Mutating a minibinder against a DUF3630 domain

The binder covered an acidic surface of a DUF3630 domain-containing protein from Chitinophagaceae, where strands rich in glutamate and aspartate were bordered by loops bearing hydrophobic and aromatic side chains. The starting design was a helical minibinder of 94 residues. All structures and binding outcomes here were predicted by computation, and none was measured.

Target sequence: MKPFEYSTFTETVISEDGNLQDFYRLANVLSKTRHVHLMSKEDDAIVVEWHYKYRGDALSLQYSVYNGVTLLYNGKDKKNADKIAGRLRNG

Starting binder: NEDYFTGEELEELARVARRALRLLRRGKRRGKSKAEVRAAADEFRASLSPEERRLLKRFSRIVHRAWRRERERTGEKNALRFYRKVLRRLIAAQ

A script chose the mutations, making each candidate from the best design so far, called the parent. Residues belong to the binder unless marked as the target's.

1. With R38->E, L56->I, R68->K and K77->L, predicted binding came out weaker than the parent's. R38 had formed a salt bridge with target D43 and hydrogen bonds to the backbone of target D44 and A45. Glutamate would bring like charges together there, a plausible cause, although the candidate could not be placed reliably and no mutation was isolated.

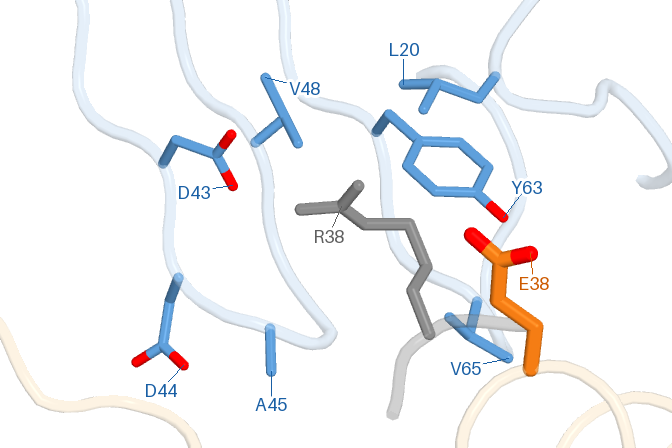
R38->E, overlaid on the parent's pose near target D43, D44 and A45, with the old side chain gray, the new one orange and target residues blue. In every panel, a dashed line is a polar contact in that particular model; only those that persist from model to model count as bonds in the text.

2. Here R53->S, S60->G and I62->D lowered predicted binding, leaving the pose uncertain. In helix 3, I62 had rested against target F4, a poor partner for aspartate, and glycine at 60 may have loosened the helix. R53 had made no lasting contact.

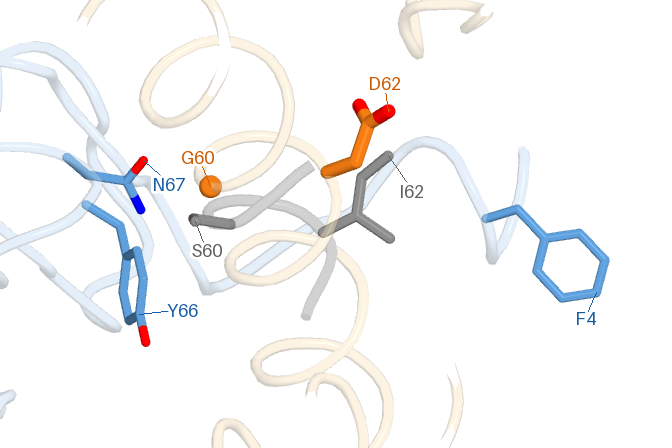
S60->G and I62->D with target F4, Y66 and N67.

3. Introducing Y4->T, K34->H and K77->L was expected to leave binding about intact. H34, in helix 2, still touched target A45 but lacked the lysine's hydrogen bond to the backbone of target D43, while Y83 gained contact with target Y66. The two mutated loop positions had contributed little contact. The parent was retained.

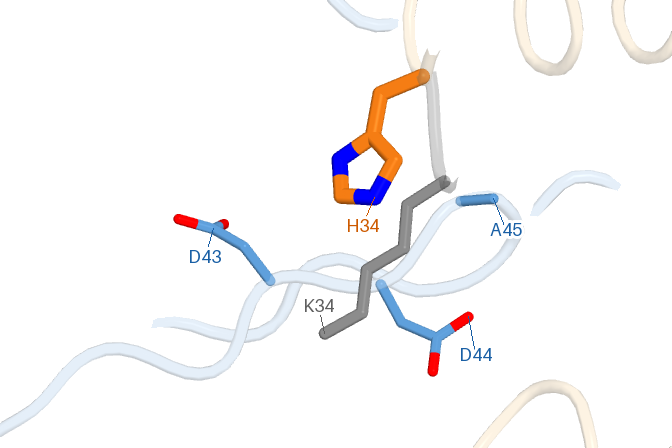
K34->H beside target D43, D44 and A45.

4. The modelled interface with K57->R, H64->N, W67->R and A79->L was likely better than the parent's. In a shifted pose, R67 formed a salt bridge with target E49, where tryptophan had only grazed target V47. N64 kept a hydrogen bond to target Q62 and added one to target E11. R57 traded a salt bridge with target D17 for contact with target N67, and L79, in helix 4, lay against target D44 and V47. Added positive charge probably suited the acidic strands, but the credit could not be divided. All four mutations were carried forward.

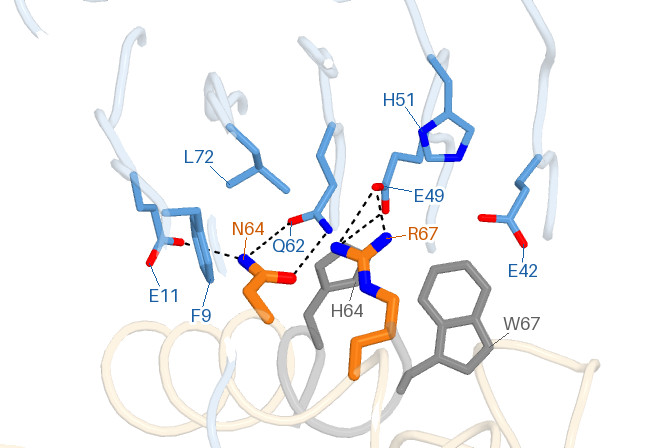
H64->N and W67->R near target E11, E49 and Q62, with the old binder overlaid on the new pose.

5. Following R61->A, the target was predicted to be bound far worse than by the parent. No dependable pose emerged. R61 had lain against target E11 from helix 3, so this lone mutation suggested that a long, positive side chain mattered beside that glutamate.

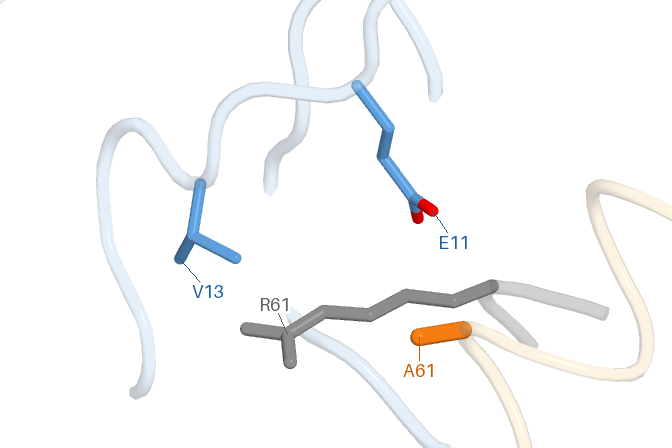
R61->A with target E11 and V13.

6. With L56->K, A66->T, E70->P and R89->L, computed binding came out far weaker. L56 had touched target Y66, and the other three had all met target F4. Proline could have broken helix 3, and threonine could have crowded the aromatic ring, but without a credible pose neither idea could be checked.

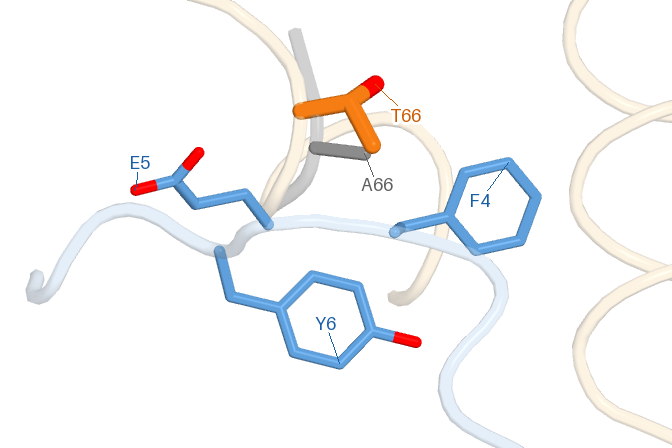
A66->T, overlaid on the parent's pose, with target F4, E5 and Y6.

7. Here L48->F, R61->D and A93->V lowered predicted binding. The pose moved, and D61 made a backbone hydrogen bond to target E11 while placing its negative charge close to that glutamate. Repulsion was a reasonable suspect, consistent with the earlier cost of removing this arginine. F48 scarcely reached the target, and V93 lost the alanine's contact with target M1.

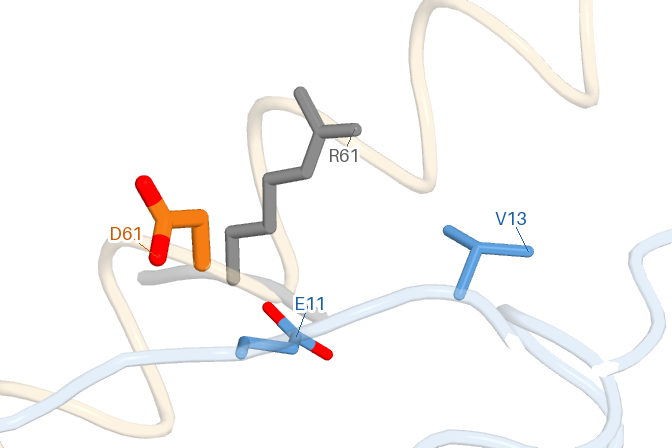
R61->D with target E11 and V13.

8. Introducing R45->H, R57->K and N64->E was expected to weaken binding. From helix 2, R45 had hydrogen-bonded to the backbone of target G18, S64 and V65; in the altered pose, histidine merely leaned on target V65 and Y66. E64 kept the bond to target Q62 but sat near the like charge of target E49. These costs apparently outweighed the salt bridges K57 made with target E16 and D17.

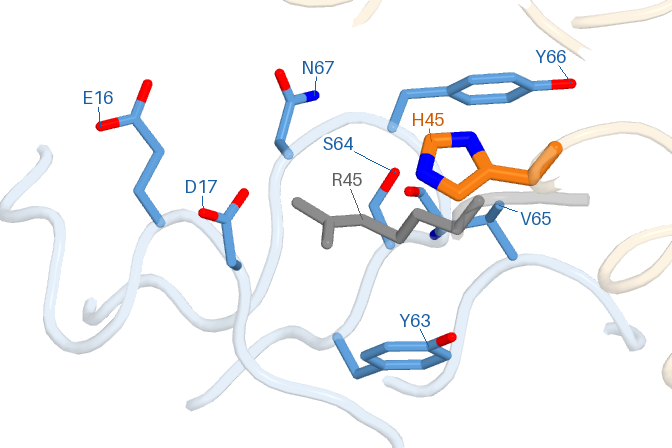
R45->H beside target S64, V65 and Y66.

9. The modelled interface with L56->I, N64->T, R65->Y and R71->N was likely far worse than the parent's. N64 had hydrogen-bonded to target E11 and Q62, R65 had lain against target Y6 and F9, and R71 had paired with target E42. Stripping two arginines from helix 3 may have reduced attraction to the acidic surface, though the pose was too uncertain to tell.

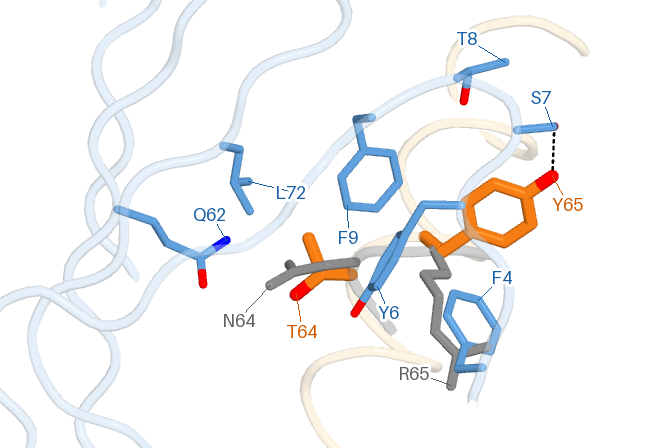
R65->Y and N64->T with target Y6, F9 and Q62.

10. Following E70->V, the target was predicted to be bound less well. The glutamate, late in helix 3, had touched target F4, whereas valine made no stable contact; R57 also left target N67. Side-chain reach seemed to matter more here than hydrophobicity, and valine's poor fit to helices may have contributed.

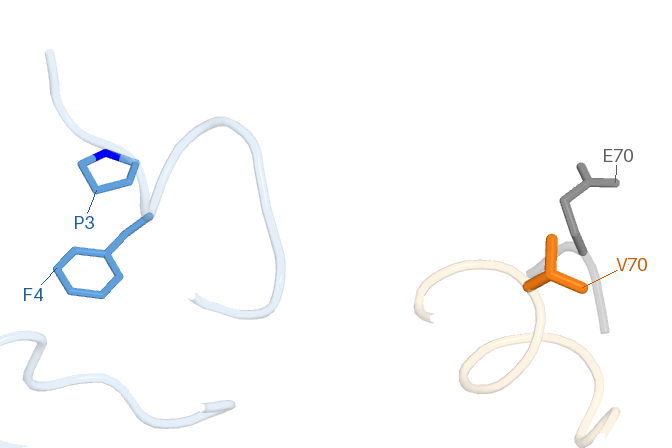
E70->V near target P3 and F4.

11. With D3->N, A20->I, L48->P and L79->M, computed binding came out far weaker, and no convincing pose was found. Only L79 had made substantial contact, with target D44 and V47. A bulkier residue in helix 1 or a proline in the loop could have disturbed the fold, but the contacts did not settle the cause.

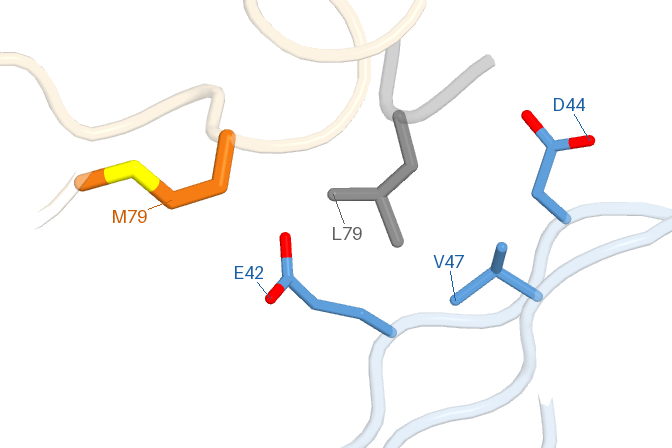
L79->M, overlaid on the parent's pose, with target E42, D44 and V47.

12. Here L48->V, L79->F, L80->E and A93->L lowered predicted binding. F79 reached further than leucine, adding target E42 and E49, and E80 still touched target I46. However, A66 lost target F4 and Y6, R65 lost its backbone bond to target S7, and L93 left target M1. Those losses, or the new charge against a hydrophobic residue, may have outweighed the wider contact.

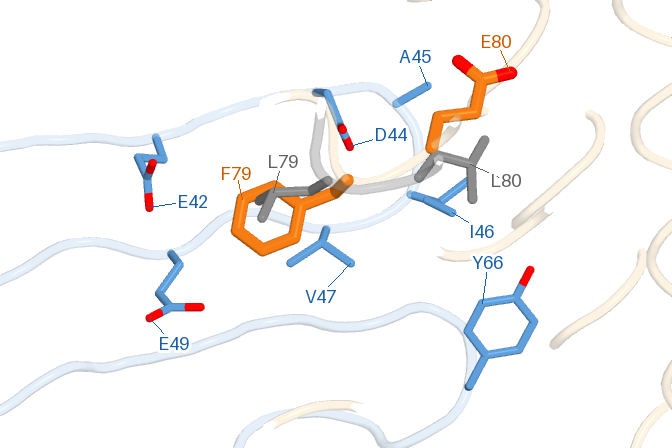
L79->F and L80->E with target E42, D44, I46, V47 and E49.

13. Introducing R65->T, L79->V and L90->V was expected to weaken binding greatly. Each shortened a contacting side chain: R65 had met target Y6 and F9, L79 target D44 and V47, and L90 target F4. All three replacements were also beta-branched, which helices tend to disfavor. The pose was unresolved and no single cause emerged.

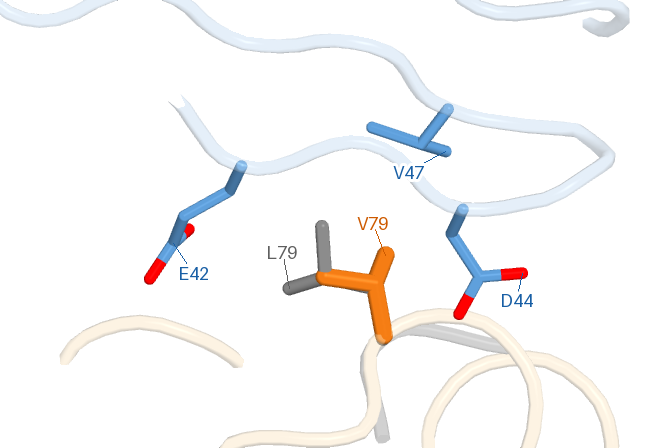
L79->V with target E42, D44 and V47.

14. The modelled interface with R65->L alone was likely far worse than the parent's, and its pose was unreliable. Besides meeting target Y6 and F9, R65 had made a backbone-to-backbone hydrogen bond with target S7. Leucine suits helices and could in principle keep that bond, which pointed to arginine's length or charge as the missing feature.

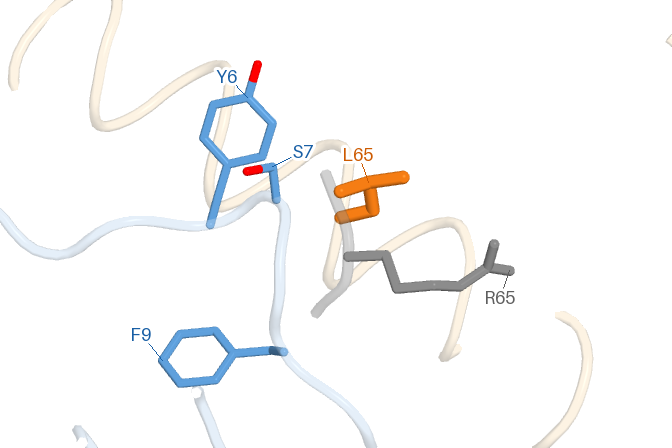
R65->L with target Y6, S7 and F9.

15. Following R65->V, the target was predicted to be bound far worse, without a clear pose. Valine, like the tyrosine, threonine and leucine tried before, offered no positive charge. Arginine probably suited this spot because it could lie along aromatic rings while bringing charge toward target E11.

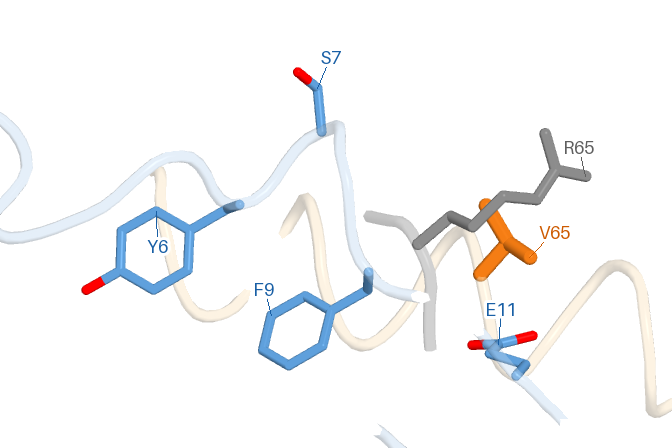
R65->V with target Y6, S7, F9 and E11.

16. With L79->K, computed binding came out far weaker. Lysine might have seemed a match for target D44, but leucine had also covered target V47, and the candidate found no settled position. The site appeared to need nonpolar packing despite the surrounding acids.

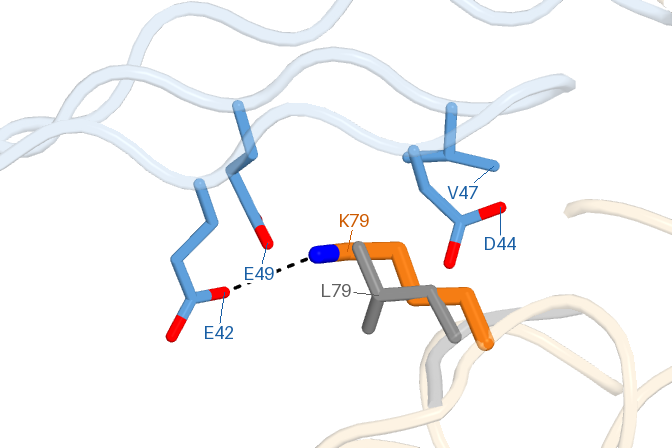
L79->K with target E42, D44, V47 and E49.

17. Here D42->I raised predicted binding by a large margin. The aspartate in helix 2 had only brushed target Y63, whereas isoleucine packed against target V65. The pose shifted, bringing Y4 to target M1 and K34 to target D43, while some other helix 2 contacts were lost. The gain plausibly came from both adding hydrophobic contact and removing a negative charge facing an acidic target. This candidate became the parent.

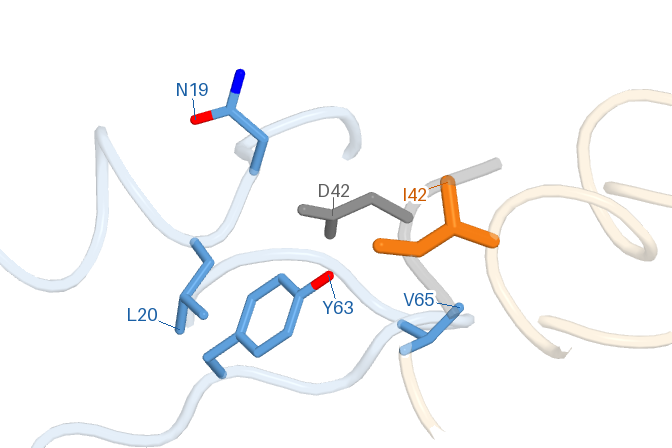
D42->I with target L20, Y63 and V65.

18. Introducing L21->I, F59->Y and R69->L was expected to strengthen binding. Positions 21 and 59 had no consistent target contact before or after, and L69, in helix 3, kept the arginine's contact with target E5 but not target Y6. Elsewhere, L24 and A41 gained target I46, while R68 lost its salt bridge with target E49. A subtle repacking of the helices was possible, but the mutated residues' own contacts did not explain the gain. All three were carried forward.

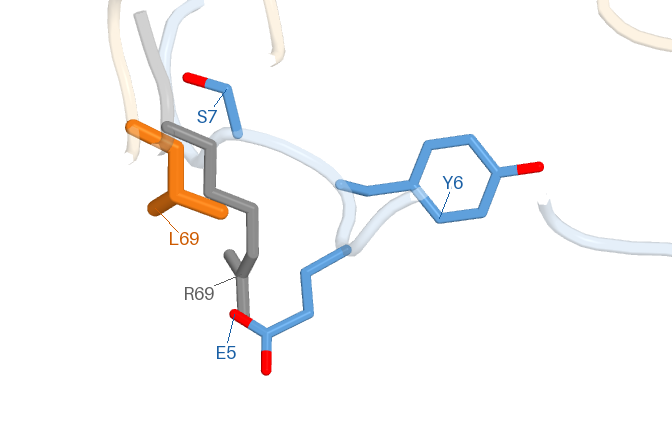
R69->L with target E5, Y6 and S7.

19. The modelled interface with L56->W, S60->Y and N64->S was likely far worse than the parent's. W56 and Y60 both touched target Y66, but the hydrogen bonds from positions 60 and 64 to target N67 disappeared. A41 and Y83 also lost target Y66, suggesting that the two large rings crowded out existing packing.

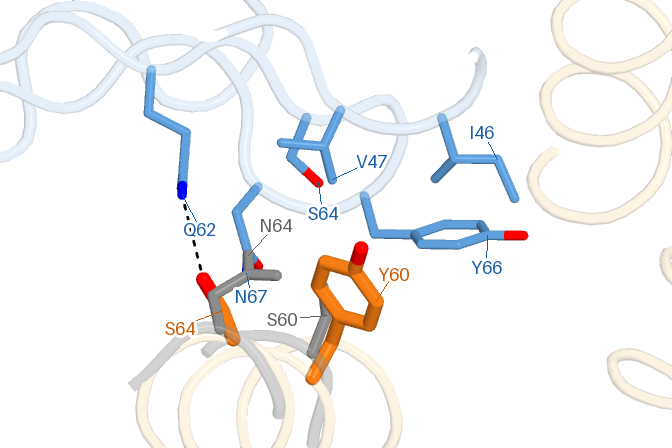
S60->Y and N64->S with target V47, Q62, Y66 and N67.

The best design was candidate 18, which had a confidently modelled interface and was predicted to bind far better than the start. It carried L21->I, D42->I, K57->R, F59->Y, H64->N, W67->R, R69->L and A79->L.

Final binder: NEDYFTGEELEELARVARRAIRLLRRGKRRGKSKAEVRAAAIEFRASLSPEERRLLRRYSRIVNRARRLERERTGEKNLLRFYRKVLRRLIAAQ

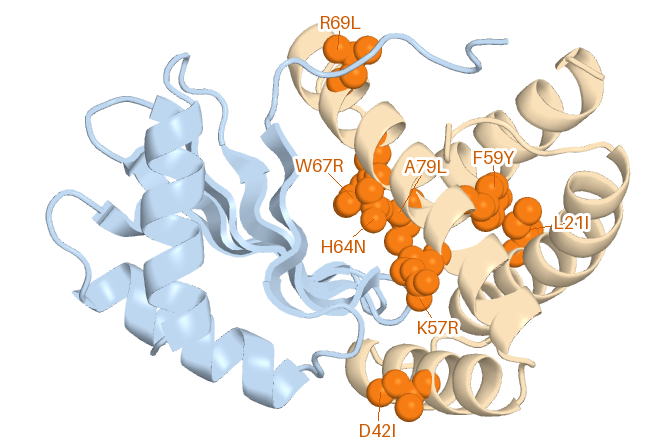
The final complex, with the target pale blue, the binder pale orange and side chains that differ from the start as orange spheres.

Overall, the predictions favored hydrophobic packing surrounded by positive charge. Single mutations gave the firmest evidence: isoleucine at 42 against target V65, leucine rather than lysine at 79 beside target V47, arginine at 61 and 65, and glutamate over valine at 70. In the final model, R61 touched target N67 and R65 paired with target E11.

Other preferences rested on grouped mutations and contacts. R38, R45, R57, R67, R68 and R71 formed salt bridges with target D43, D17, E16, D44, E11 and E42, respectively. A41, F44, L56 and Y83 enclosed target Y66, I62 and A66 met target F4, and the small polar S60 and N64 hydrogen-bonded to target N67. The predictions argued against acidic residues at 38, 42, 61, 62 and 64, large rings at 56 and 60 together, and proline within helix 3.